The starting design is a 118-residue nanobody set against a largely helical face of its target, a NIPSNAP domain-containing protein.

Target sequence: MPSQLRIYTINRGRLDDFVAAWRAGVSPLRQQFGFRVAGAWVIRERNQFVWILSYDGPQAWEAADAAYYGSPQRAALNPDPAQWIAQINHWFLEPVLFPQT

Starting design: EVQLVESGGGLVQPGGSLTLSCAASGFSIDSFLMAWYRQAPGKKRELVAGVDPGGTKVYMDSVKGRFTISRDNAKNSVYLQMNSLRAEDTAVYYCAALELTETGKSYWGQGTLVTVSS

The two are predicted to dock like this:
């Protein structure tokens, strides 16, 4: 099951706004497109939002991702939390250990 | 001016073939996922095929084995070879250039009509 680590550096003073909009819009919409949110965290001293996005559907990751980003629903998010992102870093993860529970 | 211009649409009989072309100008496609989407009347826009900068290709299930996407970065162009066309392939076909991130750029063409009719 492919999983991607995402680290977003958020505009100063906007971290809580980002989290609220992400919870209301991005997270549920990703799940409607067959993704799973494996976890989400903030690092307040760095003004960063960190999350892990997984896909367990029948399509390739790139197809599912293109369907999400090319959708009218993604274009209609309001507020769109992407407006507050200063930097995006992301990497695919290779599993080493999965903790129980 | 940034543009994606589709061409090659038209009327074709079932079982026929068409090649769609998409020429980009005002930007380089090198770093983009290039994709074809389609929208039939009364339906939502759907992904048909995509090719990332590394050449990895993806297809919707209903077109696998019939359609082939390709890119030519030197000509700043992307193509969709459509074979064994069916009535359900009738749609407006859109070329898109996507950076698959939350803040990524996307560019879209105006579309080219493909009609498959006996």
């Amino acid at each position: 099951m492919p999983s991607q680590l995402r680290i977003y550096t958020i505009n100063r003073g906007r971290l809580d706004d980002f989290v609220a909009a992400w919870r209301a819009g991005v997270s549920p919409l990703r799940q409607q497109f067959g993704f799973r949110v494996a976890g989400a965290w903030v690092i307040r001293e760095r003004n960063q939002f960190v999350w892990i996005l997984s896909y367990d559907g029948p399509q390739a990751w790139e197809a599912a991702d293109a369907a999400y980003y090319g959708s009218p629903q993604r274009a209609a998010l309001n507020p769109d939390p992407a407006q507050w992102i200063a930097q995006i870093n992301h990497w695919f993860l290779e599993p080493v250990l999965f903790p129980q529970t | 001016e940034v543009q994606l211009v589709e061409s090659g649409g038209g009327l074709v009989q079932p079982g026929g073939s068409l090649t769609l072309s998409c020429a980009a100008s005002g930007f380089s496609i090198d770093s983009f996922l290039m994709a074809w989407y389609r929208q039939a009347p009364g339906k939502k826009r759907e992904l048909v095929a995509g090719v990332d900068p590394g050449g990895t290709k993806v297809y919707m299930d209903s077109v696998k084995g019939r359609f082939t996407i390709s890119r030519d970065n030197a000509k700043n162009s992307v193509y969709l070879q459509m074979n064994s066309l069916r009535a359900e392939d009738t749609a407006v076909y859109y070329c898109a250039a996507l950076e698959l991130t939350e803040t990524g750029k996307s560019y879209w063409g105006q579309g080219t009509l493909v009609t498959v009719s006996s």

Residues are numbered sequentially along each chain, not by an antibody scheme. All structures and changes in binding described here are computed predictions, not experimental observations.

The binder's framework residues Tyr37, Arg45, Leu47 and Trp108 lie along the target helix bearing Ala63, Ala66 and Gly70, small residues that allow a close approach. In CDR2, Val58 touches target Ala63 and Asp52 sits near target Glu62. CDR3 rests Leu98 and Leu100 on the same helix and Thr103 on target Ile85 and Ile88. Its Glu102 forms salt bridges with target Arg6, Arg30 and Arg74 and hydrogen bonds with target Tyr69. Each mutant is made from, and compared with, the best design so far, called the incumbent.

Leu98Ile + Thr103Asp comes out far behind the start in the prediction. The mutant cannot be placed reliably on the target, so its contacts are unknown. A charge beside target Ile85 and Ile88 could be costly, but so could reshaping the side chain on target Ala66.

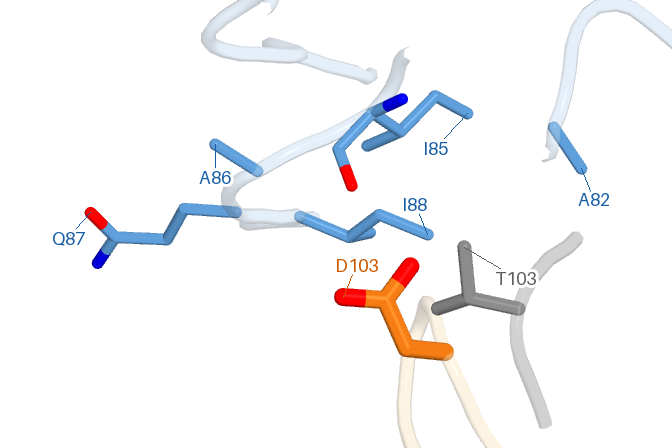
Thr103Asp is overlaid on the earlier pose near target Ile85 and Ile88, with the old side chain gray, the new one orange and target residues blue. In every panel, a dashed line is a polar contact in that particular model; only those that persist from model to model count as bonds in the text.

Asp52Ser is predicted to improve binding greatly. The aspartate holds a negative charge close to that of target Glu62, whereas the neutral serine makes no lasting contact. The gain therefore probably comes from relieving repulsion, which requires no new bond. This mutant becomes the incumbent.

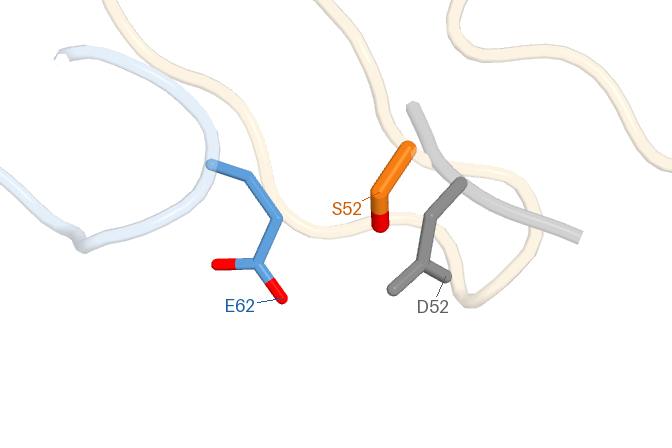
Asp52Ser is shown beside target Glu62.

With Thr101Ile + Glu102Asp, predicted binding is sharply reduced. In the incumbent, binder Thr101 only grazes target Tyr69, Ile88 and His90, while Glu102 pairs with target Arg6 and Arg74. Aspartate keeps the charge but is one carbon shorter and may not reach. No dependable pose emerges to check this, and the isoleucine may share the blame.

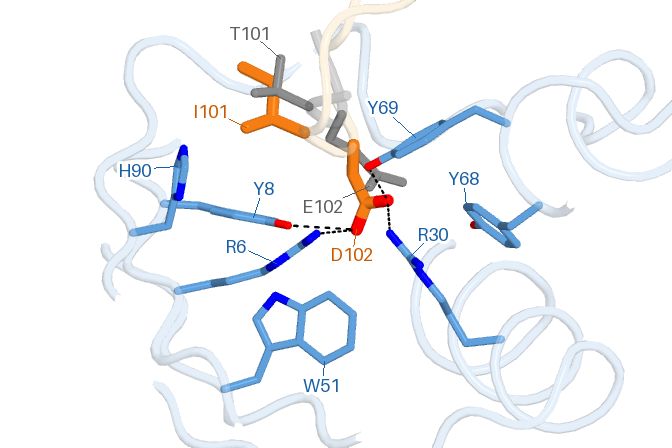
Thr101Ile + Glu102Asp is shown with target Arg6, Arg30, Tyr69 and His90.

Thr101Lys + Glu102Tyr is far inferior by the score, and its placement is uncertain. The loop loses its acid and gains a positive charge near the target's arginines, either of which could disfavor the complex.

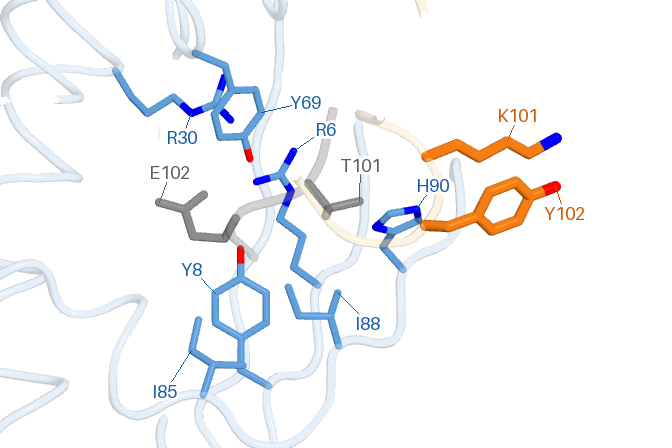
Thr101Lys + Glu102Tyr is laid onto the earlier pose among target Arg6, Arg30, Tyr69 and His90.

Glu102Arg + Thr103Gln is predicted to be very harmful. No convincing complex forms, plausibly because the new arginine faces target Arg6 and Arg74, turning attraction into repulsion. Glutamine also brings a longer polar side chain to the target's isoleucines.

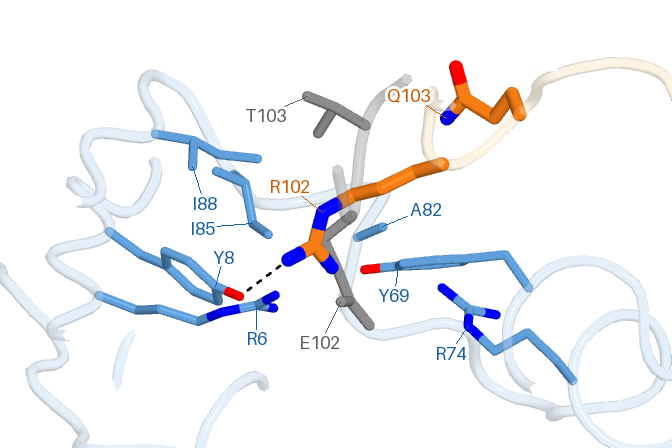
Glu102Arg + Thr103Gln appears with target Arg6, Arg74, Ile85 and Ile88.

Thr101Asp is predicted to impair binding severely. Although the threonine hardly meets the target, replacing it is enough to leave the pose unresolved. Such light contacts do not explain the loss, though the cost of stripping water from a charge near target Tyr69 and Ile88 may contribute.

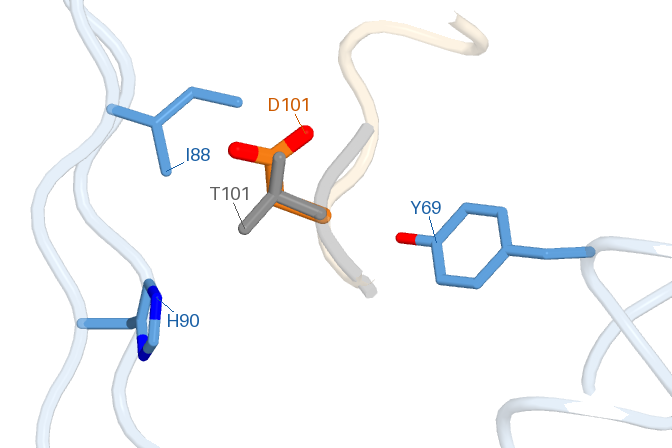
Thr101Asp is shown near target Tyr69, Ile88 and His90.

Val58Gln + Leu100Gly falls far behind in the prediction and has no trustworthy pose. The incumbent's Leu100 spans target Glu62, Asp65, Ala66 and Tyr69. Glycine removes that side chain and probably loosens the loop, although its effect cannot be separated from that of a polar glutamine by target Ala63.

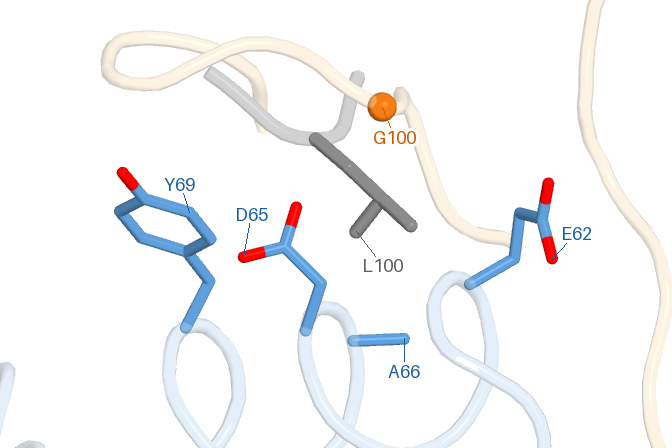
Leu100Gly is shown against target Glu62, Asp65, Ala66 and Tyr69.

For Leu100Ile + Thr103Asn, predicted binding is greatly reduced. Binder Ile100 keeps target Asp65 and Tyr69 but loses Glu62 and Ala66, and binder Asn103 keeps only target Ile88. Elsewhere, binder Ser52 meets target Glu62 and binder Arg45 leaves target Pro72. Thinner CDR3 packing is a likely cause.

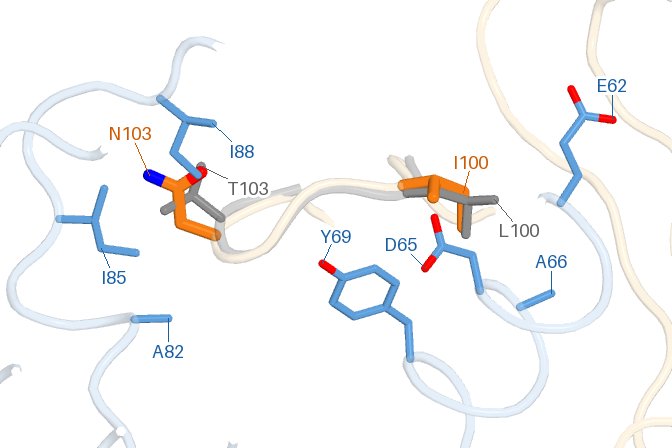
Leu100Ile + Thr103Asn appears with target Asp65, Ala66, Tyr69, Ile85 and Ile88.

Leu33Gly is much inferior by the score. In the incumbent this CDR1 leucine rests on target Ala66, and glycine offers no stable contact in its place. As the only substitution, it suggests that covering the alanine matters, though added backbone flexibility could also count.

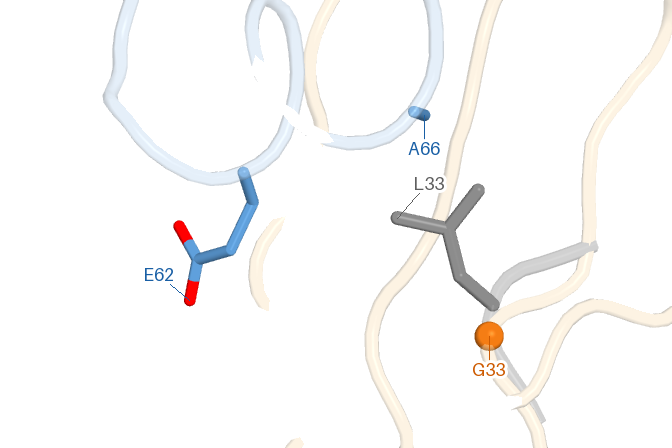
Leu33Gly is shown beside target Glu62 and Ala66.

Leu33Tyr + Leu100Ile is predicted to impair binding strongly. The tyrosine keeps target Ala66 and adds Glu62, while the isoleucine lets go of that same glutamate. So modest an exchange does not readily account for so large a drop.

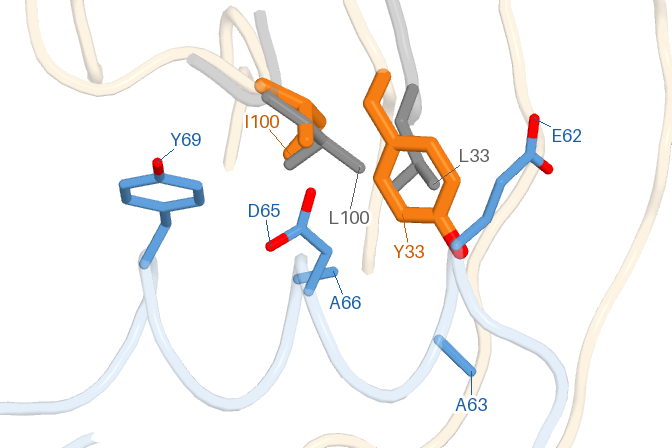
Leu33Tyr + Leu100Ile is drawn with target Glu62, Asp65, Ala66 and Tyr69.

Leu98Asn + Thr103Met is predicted to be highly harmful, and no reliable arrangement is found. Asparagine would put a polar amide on the methyl group of target Ala66, and methionine may be too long for the space by target Ile85 and Ile88.

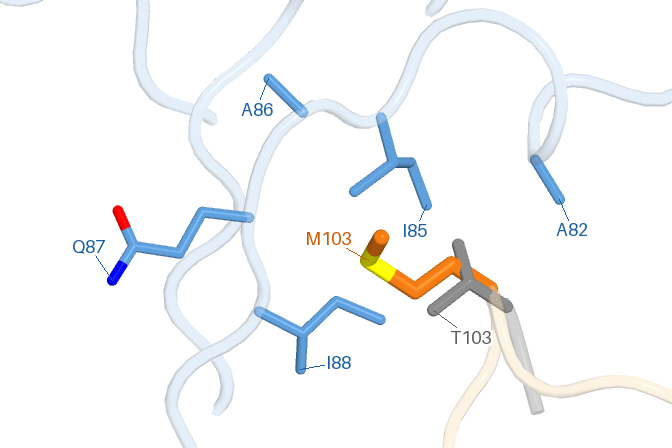
Thr103Met is shown near target Ala82, Ile85 and Ile88.

Leu100Thr + Glu102Arg comes out far behind in the prediction, again without a settled pose. Threonine offers the target helix less nonpolar surface than leucine, and arginine reverses the charge facing target Arg6 and Arg74. Either might be sufficient.

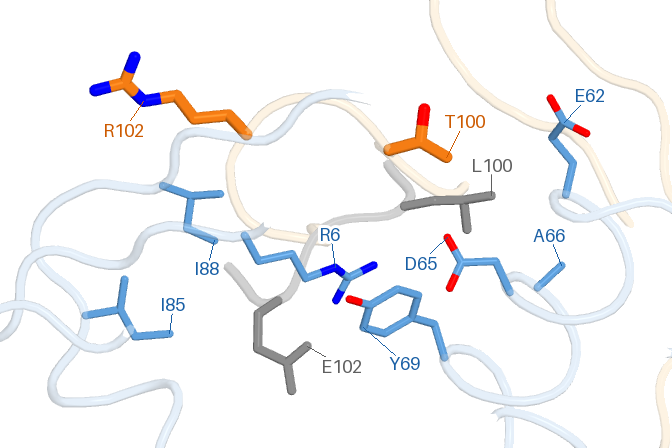
Leu100Thr + Glu102Arg is overlaid on the earlier pose with target Arg6, Asp65, Ala66 and Tyr69.

With Leu33Tyr + Val58His, predicted binding is improved. Binder Tyr33 covers target Glu62 as well as Ala66, and binder His58 retains the contact with target Ala63, although binder Glu102 loses its packing against target Tyr69. Broader coverage of the helix may explain the gain, but neither substitution can take sole credit. The result also casts suspicion on Ile100 in the earlier pairing with Tyr33. Both substitutions join Ser52 in the incumbent.

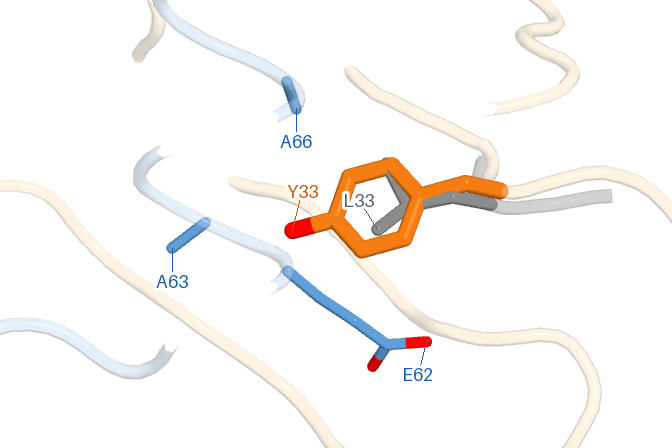
Leu33Tyr is shown against target Glu62, Ala63 and Ala66.

Tyr33Leu + Leu100Ile is far inferior to this new incumbent by the score. The restored leucine touches target Glu62 but not Ala66, and the isoleucine again loses target Glu62. A new hydrogen bond from binder His58 to that glutamate does not compensate. Ile100 has now fared poorly in several settings, though never alone, suggesting that a side chain branching next to the backbone fits badly here.

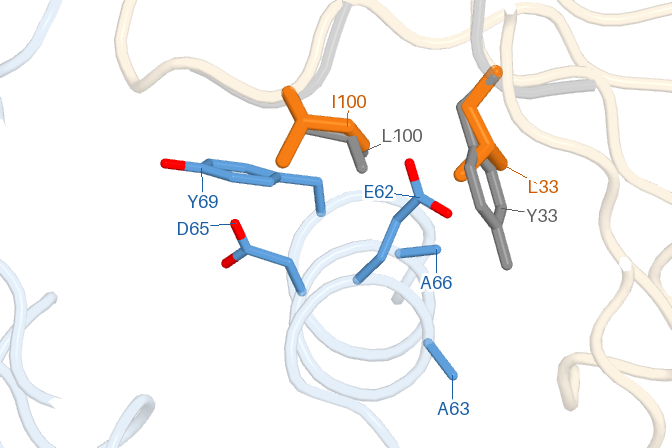
Tyr33Leu + Leu100Ile appears with target Glu62, Asp65, Ala66 and Tyr69.

Leu100Phe + Thr103Val is predicted to impair binding greatly. Both new side chains keep their predecessors' partners. Binder Glu102 even gains a salt bridge to target Arg30 and packing against target Tyr8 and Tyr69, while binder Lys44 leaves target Gln73. These contacts do not explain the outcome: touching the same residues need not mean fitting them equally well.

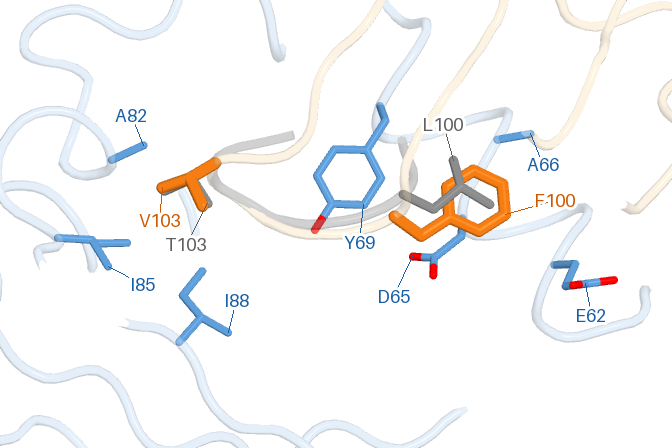
Leu100Phe + Thr103Val is drawn with target Glu62, Ala66, Tyr69, Ile85 and Ile88.

Pro53Ile + Lys57Pro comes out ahead in the prediction. Neither CDR2 position holds a persistent target contact before or after, but binder Met60 now meets target Gln59, and binder Arg45 leaves target Pro72. Proline restricts the backbone, so removing one and adding another may reshape the loop and help indirectly. The pair is carried forward in the incumbent.

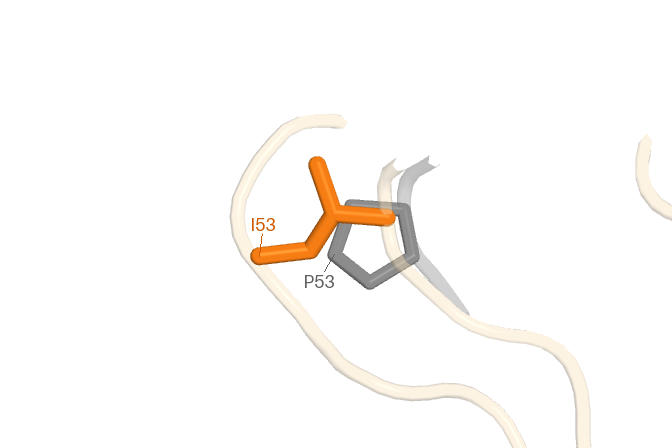
Pro53Ile is shown with no target residue close enough to draw.

Tyr33Asn is predicted to be very harmful. Without the ring lying over target Glu62 and Ala66, the binder has no well-defined placement. Together with the glycine mutant, this suggests that position 33 needs a large side chain with ample nonpolar surface.

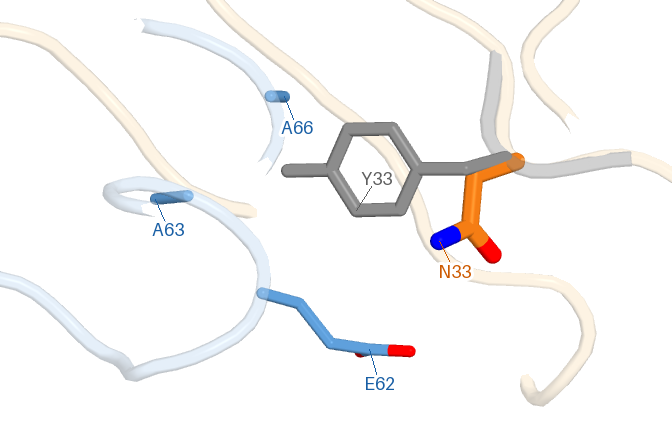
Tyr33Asn is laid onto the earlier pose beside target Glu62, Ala63 and Ala66.

With Thr101Tyr, predicted binding is reduced. The tyrosine lies against target Glu62, His90 and Phe92, with a hydrogen bond to Glu62 and a backbone hydrogen bond to His90, and binder Leu98 gains target Tyr69. However, binder Glu102 loses its hydrogen bonds to target Tyr69 and its salt bridge to target Arg74. The new contacts appear to be worth less than those they displace.

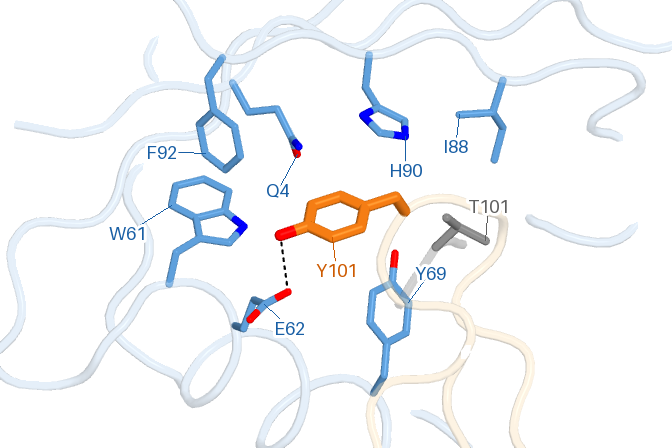
Thr101Tyr is shown among target Glu62, Tyr69, His90 and Phe92.

Leu98Ile is inferior by the score. The isoleucine reaches target Tyr69 and Gly70 as well as Ala66, and binder Tyr33, Ser52 and Glu102 also gain contacts. Yet binder Tyr37 loses its hydrogen bond to the backbone of target Ala66 and its contact with Gly70, and binder Lys44 leaves target Pro72. The altered branching may unsettle the framework's seat on the helix.

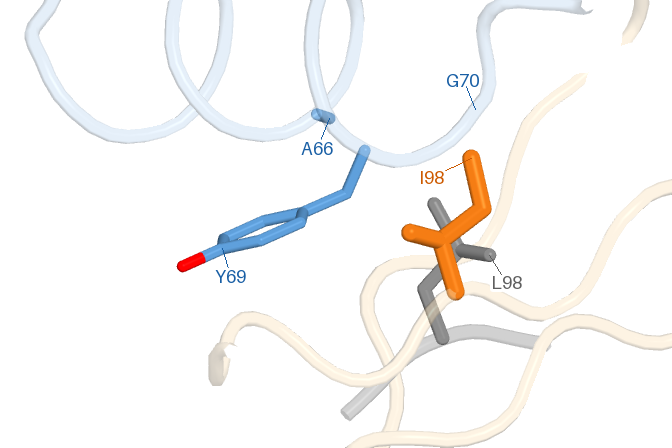
Leu98Ile is shown against target Ala66, Tyr69 and Gly70.

The best design overall carries Leu33Tyr + Asp52Ser + Pro53Ile + Lys57Pro + Val58His. It is far superior to the start by the score, and its interface is predicted with confidence.

Final design: EVQLVESGGGLVQPGGSLTLSCAASGFSIDSFYMAWYRQAPGKKRELVAGVSIGGTPHYMDSVKGRFTISRDNAKNSVYLQMNSLRAEDTAVYYCAALELTETGKSYWGQGTLVTVSS

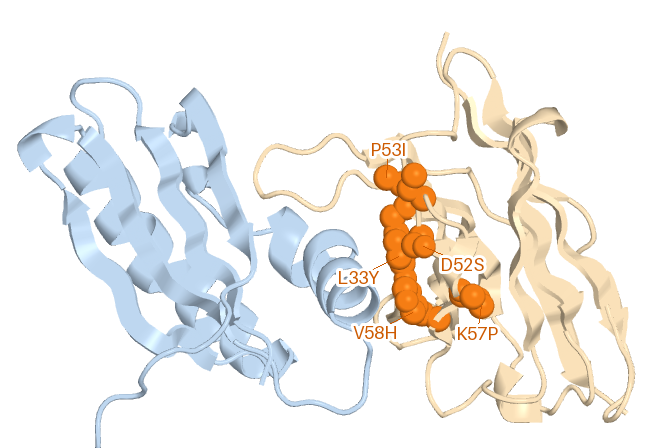
The final complex shows the target in pale blue and the binder in pale orange, with side chains that differ from the start as orange spheres.

For this target, the predictions favor close, largely nonpolar coverage of the helix around Ala63, Ala66 and Gly70. The binder supplies it with a large residue at 33, leucines at 98 and 100, and framework Leu47 and Trp108, while its Tyr37 and Arg45 hydrogen-bond to the target backbone. They also favor glutamate at binder position 102, reaching target Tyr69 and Arg74, flanked by compact threonines at 101 and 103, although the evidence at 100, 102 and 103 comes only from paired substitutions. Near target Glu62, neutral Ser52 is preferred to an acid. Binder Tyr33 with His58, and Ile53 with Pro57, are supported as pairs.

The predictions argue against aspartate at binder positions 52 or 101, a small residue at 33, and shortening or reversing the charge of Glu102. They also disfavor reshaping the leucines at 98 and 100, and gaining contacts at the expense of the polar bonds made by binder Tyr37 and Glu102.